# Fitting an antibody to a helix-turn-helix protein

A helical surface poses a chemical problem for an antibody. Most of its backbone hydrogen bonds are already satisfied, so a binder must work with protruding side chains and the loops between helices, covering greasy patches without stranding nearby charges. Our target is a helix-turn-helix domain-containing protein from Arachidicoccus sp. B3-10, possibly just one domain of it, and the binder is an antibody Fv.

Target: MTKETTNEEFISQKQIADILHYSVQTVIKKRKLGLINSRQFCPRGRVFIDRKKFFEEDMPRLISLANKDKL

Starting design: VH: EVQLVESGPALVKPTQTLTLTCSFSGFSLSASGLLVSWIRQPPGKALEWLALILAFTDFDYITYSSSLKTRLTISKDTSKSQVVLTMTNMDPVDTATYYCARAQGTKGDPNIVIDLWGRGTLVTVSS VL: QPVLTQPPSASGTPGQRVTISCSGSSSIIRDYAVSWYQQVPGTAPKLLIYGNNKRPSGVPDRFSGSKSATSASLAISGLQSEDEADYYCAAFDGSRKPAWVFGGGTKLTVL

The two are predicted to dock like this:
């Protein structure tokens, strides 16, 4: 590592939509259902989604749920 | 018109570092989450996944085969429309055809599939 | 590391139906879509089946896929000499870090 950053790395709901082939509205709905870990420090404020937690927890959960309905 | 082409040396000596380039046209390294993988195949043997890069404008998400991760580096060069794989400390057992491949999905389905393979490039590692 | 297991070989005569199995841990097969790739000797693989059972444009309907909780299957009906190839199952495993998992491949011989 050439440089350590102290900032948390985030991923946007638009980027998540692109990864999962959803609309942004679908991503917002799934987040509000508790399927995507997120923080919102103020009502109607910016939503923060941790990048590492998304890829390690949220994405696997969403893919698994989508496939369970097909069996 | 959509293509992936691998390039790199055909012959590498043991202990040398291999650098492979995947050049692509007809699609872009966009902020929309392009996913490119490297996969190899030793002669007469099975496909083996090496690494992937999920590319965005402001970051890249990268994973490596756990058995090879200390030897592999994957990166992108947006200006050249390329993805680059570097593999250190080459050994004769690493002789294989190396493929780059693009994965895509369909609207409303979070599953992805490799829909485009490059033609492959044979790399021989011998003294 | 997750593994997908295929029989190393399969065979049939023209006109017959052949199946190729792909087994793995229930979490991979159950939770992720299986795709199949055909590789004619000397060429790159090409997509044959995606989403467990869907065919891309240009793939004949005699190729079909199915999946249960612990295994996936590729079926080839009306076997033809040009079907002689290697066949690989694969899944995109997101259970830890995103990764492709390939089966060991099945060499299909048309007798």
């Amino acid at each position: 590592m050439t440089k350590e950053t102290t900032n948390e790395e985030f991923i946007s709901q638009k980027q998540i939509a692109d990864i999962l082939h959803y609309s942004v509205q679908t991503v917002i709905k799934k987040r509000k259902l508790g399927l995507i870990n997120s923080r919102q420090f103020c009502p109607r404020g910016r939503v923060f989604i941790d990048r590492k937690k998304f890829f390690e927890e949220d994405m696997p959960r969403l893919i698994s749920l989508a496939n369970k309905d097909k069996l | 018109e959509v293509q992936l082409v691998e390039s790199g040396p055909a012959l590498v000596k043991p202990t040398q570092t291999l650098t492979l380039t995947c050049s692509f046209s007809g699609f872009s390294l966009s902020a929309s989450g392009l996913l490119v993988s490297w996969i190899r195949q030793p002669p007469g043997k099975a496909l083996e996944w090496l690494a992937l890069i999920l590319a965005f404008t402001d970051f890249d998400y990268i994973t490596y085969s756990s058995s090879l991760k200390t030897r592999l580096t994957i990166s992108k060069d947006t200006s050249k429309s390329q993805v680059v794989l570097t593999m250190t400390n080459m050994d004769p057992v690493d002789t294989a055809t190396y493929y780059c491949a693009r994965a895509q999905g369909t609207k409303g389905d979070p599953n992805i599939v490799i829909d485009l393979w490059g033609r492959g490039t044979l790399v021989t590692v011998s003294s | 590391q997750p593994v997908l297991t295929q029989p190393p070989s399969a065979s049939g005569t023209p006109g017959q139906r052949v199946t190729i199995s792909c087994s793995g841990s229930s979490s991979i097969i159950r939770d992720y879509a299986v795709s199949w790739y055909q590789q004619v000797p000397g060429t790159a693989p090409k997509l044959l089946i995606y989403g467990n059972n869907k065919r891309p444009s240009g793939v004949p309907d005699r190729f079909s896929g199915s999946k249960s909780a612990t295994s996936a299957s590729l079926a080839i009906s009306g076997l033809q000499s040009e079907d002689e190839a290697d066949y690989y199952c694969a899944a995109f495993d997101g259970s830890r870090k995103p990764a492709w998992v390939f089966g060991g491949g099945t060499k299909l011989t048309v007798l």

All structures and binding effects here are model predictions, and experiments might show something different.

Numbering is sequential along each chain. Antibody residues carry a VH or VL label, and unlabelled residues belong to the target. At the start, CDR-H2 covers I11, I19 and F55, CDR-H3 meets the H21 loop and the helix bearing I63, and VL lies along the stretch from M59 to N67. A script picks the mutations, building each candidate on the running best.

## VH F56Y and VL A33E

A quick pass on VH F56Y with VL A33E predicts much weaker binding. In the starting design, VH F56 rests against Q15 and I19, while VL A33 grazes N67. The candidate cannot be placed reliably on the target. The added hydroxyl or the larger, charged glutamate may be hard to accommodate, but the pair does not tell us which.

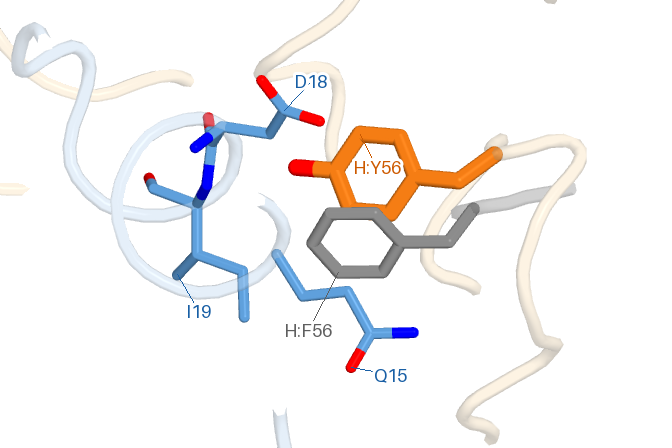
VH F56Y beside Q15, D18 and I19, with the old side chain gray, the new one orange and target residues blue. In every panel, a dashed line is a polar contact in that particular model; the text goes by what most predictions agree on, which may be fewer bonds.

## VH L54I

For VH L54I against this target, the prediction is favorable. Isoleucine keeps leucine's CDR-H2 contacts with I19 and F55. Around it, VH F56 and VH F59 now reach F55, and VL F92 meets M59. Moving the branch closer to the backbone may help the neighboring rings settle while keeping the patch hydrophobic. This becomes the running best.

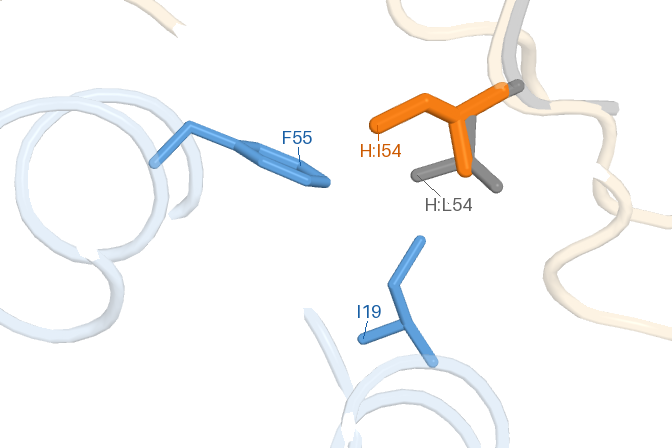
VH L54I with I19 and F55.

## VL Y32D and VL K97R

With the running best as the baseline, VL Y32D plus VL K97R sharply lowers predicted affinity. VL Y32 had covered I63, and VL K97 had leaned on E56. No trustworthy pose emerges. Replacing an aromatic ring with a carboxylate beside isoleucine looks like the harsher change, though neither is tested alone.

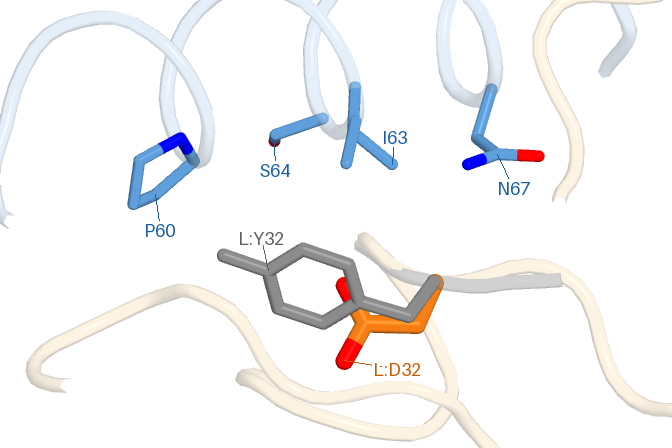
VL Y32D, laid onto the earlier pose, near P60, I63, S64 and N67.

## VH Y61E and VL Y32W

Consider VH Y61E with VL Y32W. Relative to the running best, predicted affinity falls a long way. The tyrosines had contacted F55 and I63, respectively, and the new binding mode is uncertain. Glutamate is a poor chemical match for phenylalanine, and tryptophan may be too bulky beside I63. Either could be responsible.

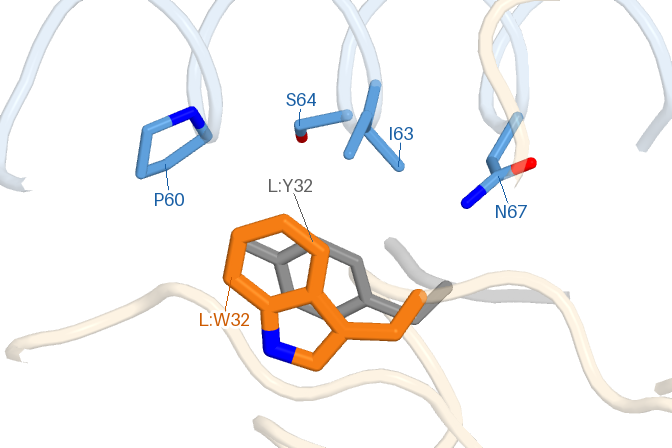
VL Y32W with P60, I63, S64 and N67.

## VH T106D and VL G94A

On a quick pass, VH T106D with VL G94A seems to help predicted binding. VH position 106 only brushes H21, before and after. In CDR-L3, alanine turns a glancing contact with P60 into real packing, plausibly because its methyl fills a small gap.

A close approach between positively charged VL R30 and K68 also disappears, as do the contacts of VH F59 with F55 and VL K97 with E56. The credit cannot be divided, and both mutations carry forward.

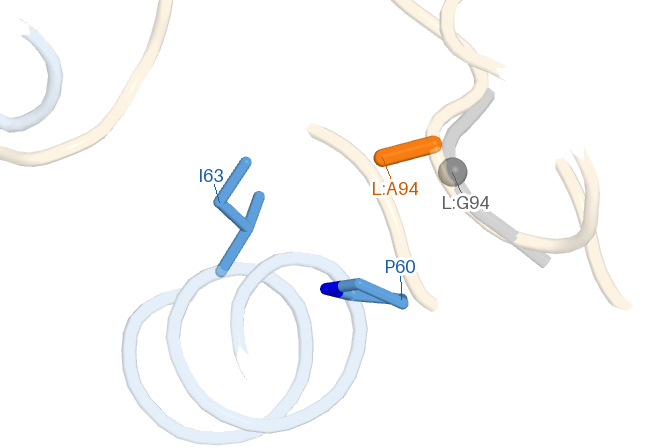
VL G94A beside P60 and I63.

## VH G105Y and VH P110K

The computed verdict on VH G105Y with VH P110K is strongly unfavorable. The VH G105 backbone had hydrogen-bonded to H21, while VH P110 nestled among L20, Y22, I63 and A66. The model finds no dependable placement. Glycine and proline both shape loops, so replacing them may distort CDR-H3, besides bringing a charge to a largely nonpolar spot.

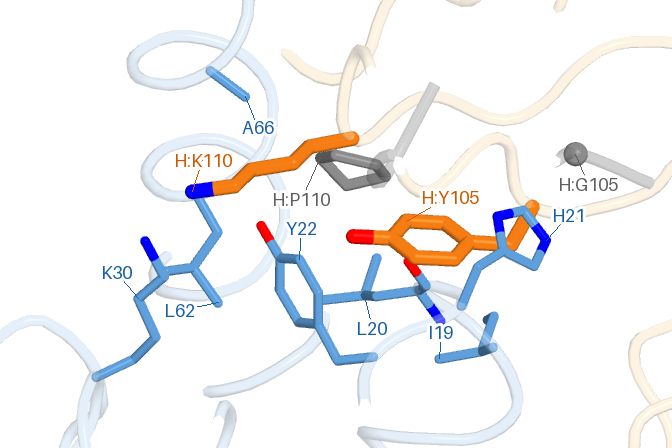
VH P110K and VH G105Y, laid onto the earlier pose, near L20, H21, Y22 and A66.

## VH G33S and VH I112E

Against the running best, VH G33S plus VH I112E lowers predicted affinity substantially. VH G33 had skimmed I19, and serine now contacts both D18 and I19, hydrogen-bonding to the D18 backbone. VH I112 had lightly touched I19 and H21, but glutamate finds no stable partner.

The pose moves, and VH D109 loses its backbone hydrogen bond to H21. A local gain can evidently accompany an overall loss.

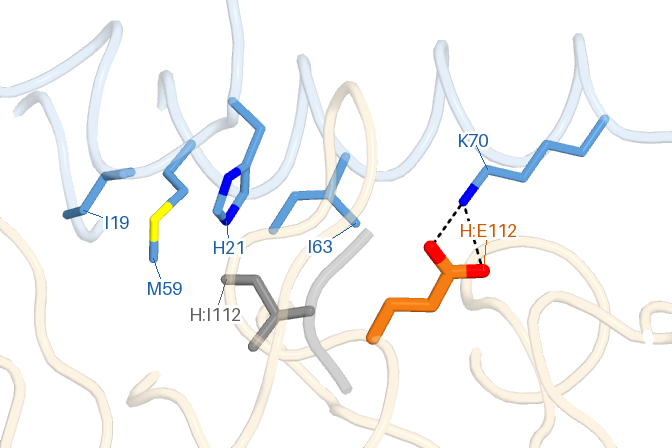
VH I112E with I19, H21, M59, I63 and K70.

## VH D109F and VL P98L

Take VH D109F with VL P98L. Predicted affinity drops. VH D109 had supplied a salt bridge to K70 and a backbone hydrogen bond to H21, whereas phenylalanine simply rests on A66. Leucine firms up the faint contact VL P98 made with F55 and M59. VH Q104 also gains contact with H21, and VH I112 with M59, but the extra packing apparently cannot repay the lost polar interactions.

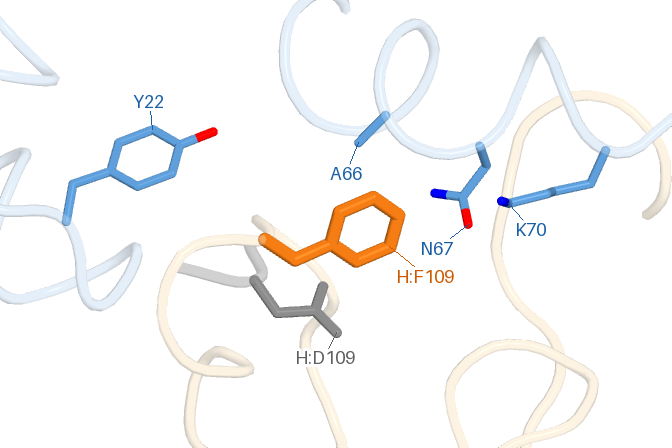
VH D109F near Y22, A66, N67 and K70.

## VL N52D

A quick look at VL N52D suggests it hurts modelled binding. This CDR-L2 asparagine had no persistent partner, and aspartate forms a salt bridge with K70. However, VH D109 loses its backbone bond to H21, and VH D58 ends up near the similarly charged E8. These costs may outweigh both the bridge and new contacts from VH I54 to F55 and VH F59 to E8.

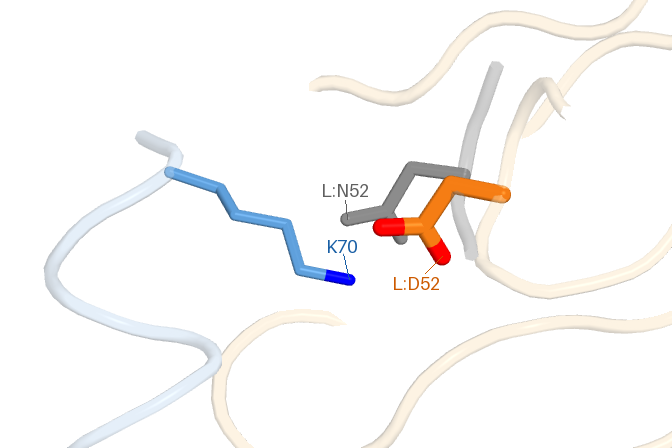
VL N52D with K70.

## VL S95F

VL S95F has essentially no predicted effect on binding. Serine skims E56 and P60, and phenylalanine only skims P60, suggesting that the ring finds little to cover. VL D31 gains a salt bridge to K68 and VL P98 settles against M59, without a net benefit. The running best stands.

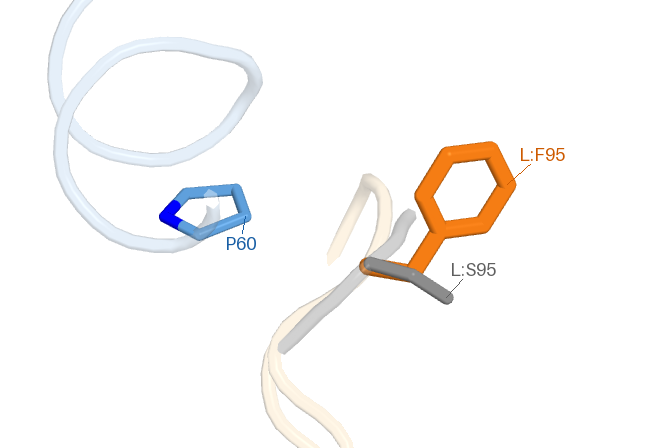
VL S95F beside P60.

## VH D58N and VH F59M

Compared with the running best, VH D58N plus VH F59M greatly lowers predicted affinity. Asparagine retains the hydrogen bond to Q15, and methionine keeps the contacts with I11 and R51 while adding F55. Nearby, VH I54 meets F55, the VH D60 backbone bonds to R51, and VH Y61 bonds to E56. VH D109 again loses its backbone bond to H21, but the contacts do not readily explain so large a decline.

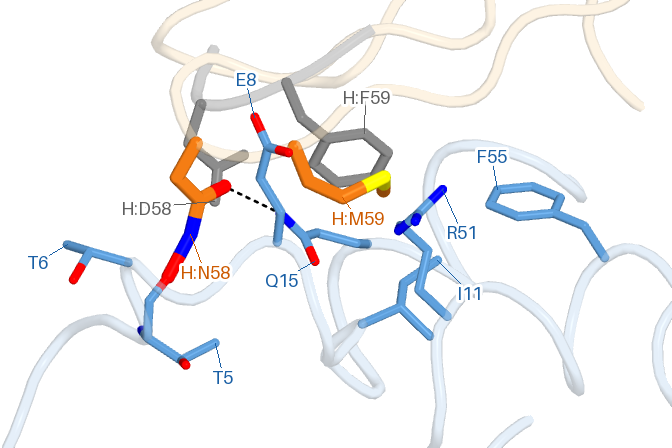
VH F59M and VH D58N with I11, Q15, R51 and F55.

## VH G33W and VH Y61L

Consider VH G33W with VH Y61L. Expected affinity is far lower. VH G33 had just reached I19, VH Y61 had lain against F55, and the candidate has no reliable pose. Tryptophan may not fit where glycine sat, while leucine, though hydrophobic, may not replace a flat aromatic face.

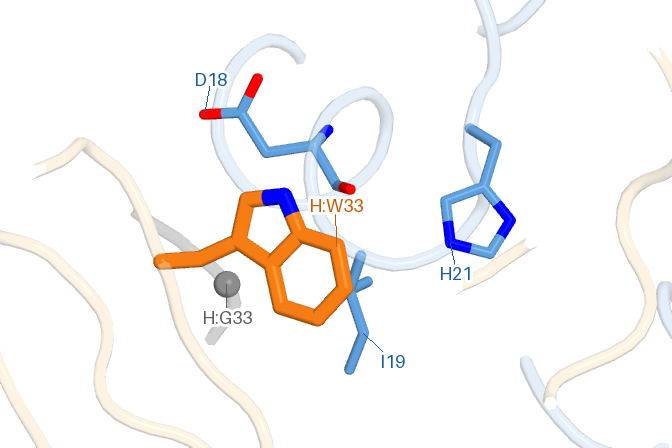
VH G33W, laid onto the earlier pose, near D18, I19 and H21.

## VH S32P and VH F56N

At first pass, VH S32P with VH F56N is predicted to hurt binding badly. VH S32 had touched and hydrogen-bonded to D18, and VH F56 had contacted Q15 and F55. The new arrangement is unresolved. Proline has no hydrogen-bond donor and asparagine offers little nonpolar surface, so both could contribute.

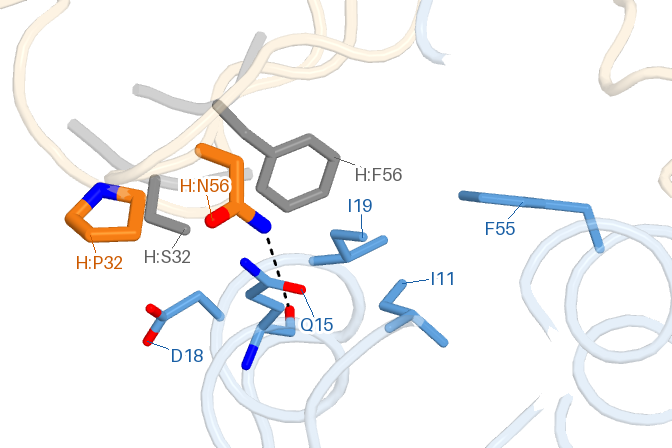
VH F56N and VH S32P with Q15, D18, I19 and F55.

## VH Q104G and VL D31N

For VH Q104G with VL D31N, the forecast is favorable. VH position 104 remains at the fringe of H21. VL N31 keeps the contact with S64 and restores a backbone hydrogen bond to N67 seen in the starting design. VH N111 also gains a backbone bond to H21. Glycine may let CDR-H3 settle more closely, although neither mutation is isolated. Both join the running best.

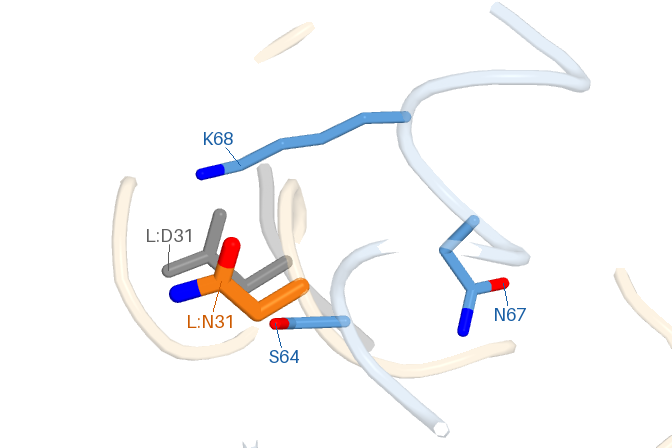
VL D31N with S64, N67 and K68.

## VL Y32V and VL A94K

Starting from the running best, VL Y32V plus VL A94K lowers predicted affinity. Valine gives up tyrosine's contact with I63 and only grazes N67. Lysine keeps alanine's contact with P60 and extends to I63, perhaps a poor substitute for the ring.

VH F56 and VH F59 gain F55, and VL N31 bonds to S64. In exchange, VH N111 loses its bond to H21 and VL F92 leaves M59.

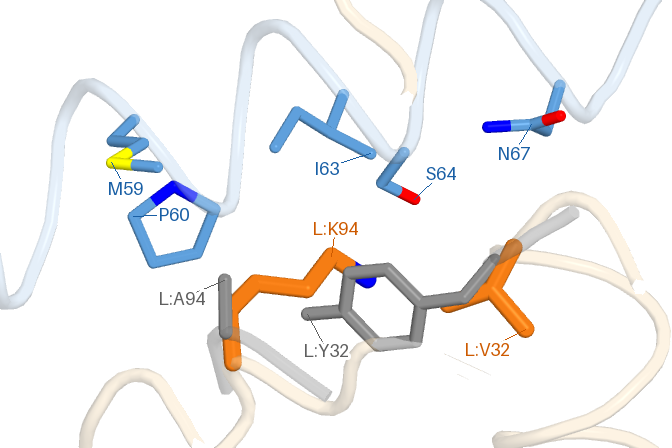
VL A94K and VL Y32V with P60, I63, S64 and N67.

## VH D109F

Now consider VH D109F alone. Predicted affinity is greatly reduced. The K70 salt bridge and this residue's backbone bond to H21 vanish, and phenylalanine finds no lasting contact. As the pose shifts, VH G105 and VH N111 lose their bonds to H21, and VH N111 also lets go of N67. Together with the earlier pairing, this suggests that the aspartate helps hold CDR-H3 in place.

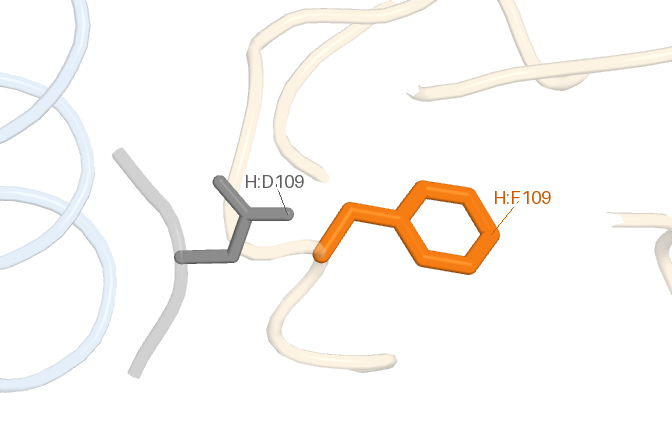
VH D109F, with the old binder laid onto the new pose and no target residue close enough to draw.

## VH G104R and VL N31I

A quick pass on VH G104R with VL N31I predicts a steep loss in binding. Local contacts hardly change: arginine brushes H21 as glycine did, and isoleucine retains the S64 contact and backbone bond to N67. VH K107 gains a backbone bond to H21, but VH D109 and VH N111 lose theirs, and VH S32 loses its bond to D18. The cost may lie in these indirect rearrangements.

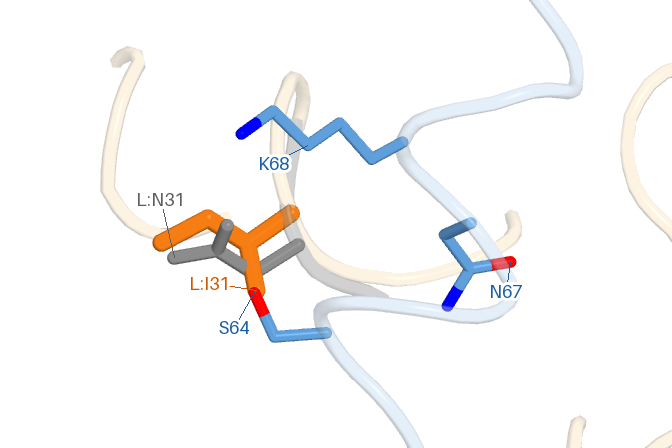
VL N31I with S64, N67 and K68.

## VH D58R and VL A33L

VH D58R with VL A33L is computed to be highly unfavorable. VH D58 had hydrogen-bonded to Q15, and VL A33 had sat at the edge of N67. No convincing pose remains. One mutation reverses a charge and both add bulk, leaving the cause open.

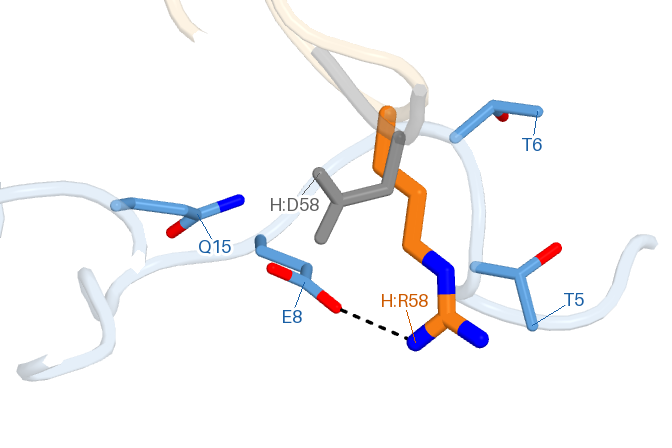
VH D58R near T5, T6, E8 and Q15.

## The resulting design

The overall best carries VH L54I, VH Q104G, VH T106D, VL D31N and VL G94A. It is predicted to bind far better than the starting design, with a confidently modelled interface.

Final design: VH: EVQLVESGPALVKPTQTLTLTCSFSGFSLSASGLLVSWIRQPPGKALEWLALIIAFTDFDYITYSSSLKTRLTISKDTSKSQVVLTMTNMDPVDTATYYCARAGGDKGDPNIVIDLWGRGTLVTVSS VL: QPVLTQPPSASGTPGQRVTISCSGSSSIIRNYAVSWYQQVPGTAPKLLIYGNNKRPSGVPDRFSGSKSATSASLAISGLQSEDEADYYCAAFDASRKPAWVFGGGTKLTVL

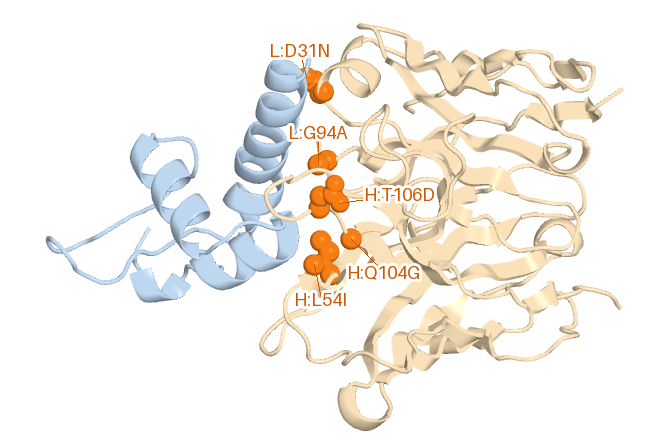
The final complex, with the target pale blue, the binder pale orange and side chains that differ from the start as orange spheres.

## What this target wants

The predictions favor hydrophobic cover for I11, I19 and F55, with isoleucine at VH 54 and aromatic rings at VH 56, 59 and 61. At the polar edge, VH S32 bonds to D18 and VH D58 to Q15. On the VL side, they favor tyrosine at 32 over I63, phenylalanine at 92 against M59, a small alanine at 94 against P60, and asparagine at 31 beside S64. Most of these preferences rest on paired mutations or retained contacts, so they remain tentative.

In CDR-H3, the predictions favor aspartate at VH 109 facing K70, proline at VH 110 among L20, Y22, I63 and A66, and asparagine at VH 111 bonding to N67. Glycines at VH 104, 105 and 108 suit a loop that holds H21 through its backbone.

They argue against putting charges on the hydrophobic patches, enlarging VH G33 or VL A33, and adding salt bridges or packing at the expense of the backbone hydrogen bonds to H21.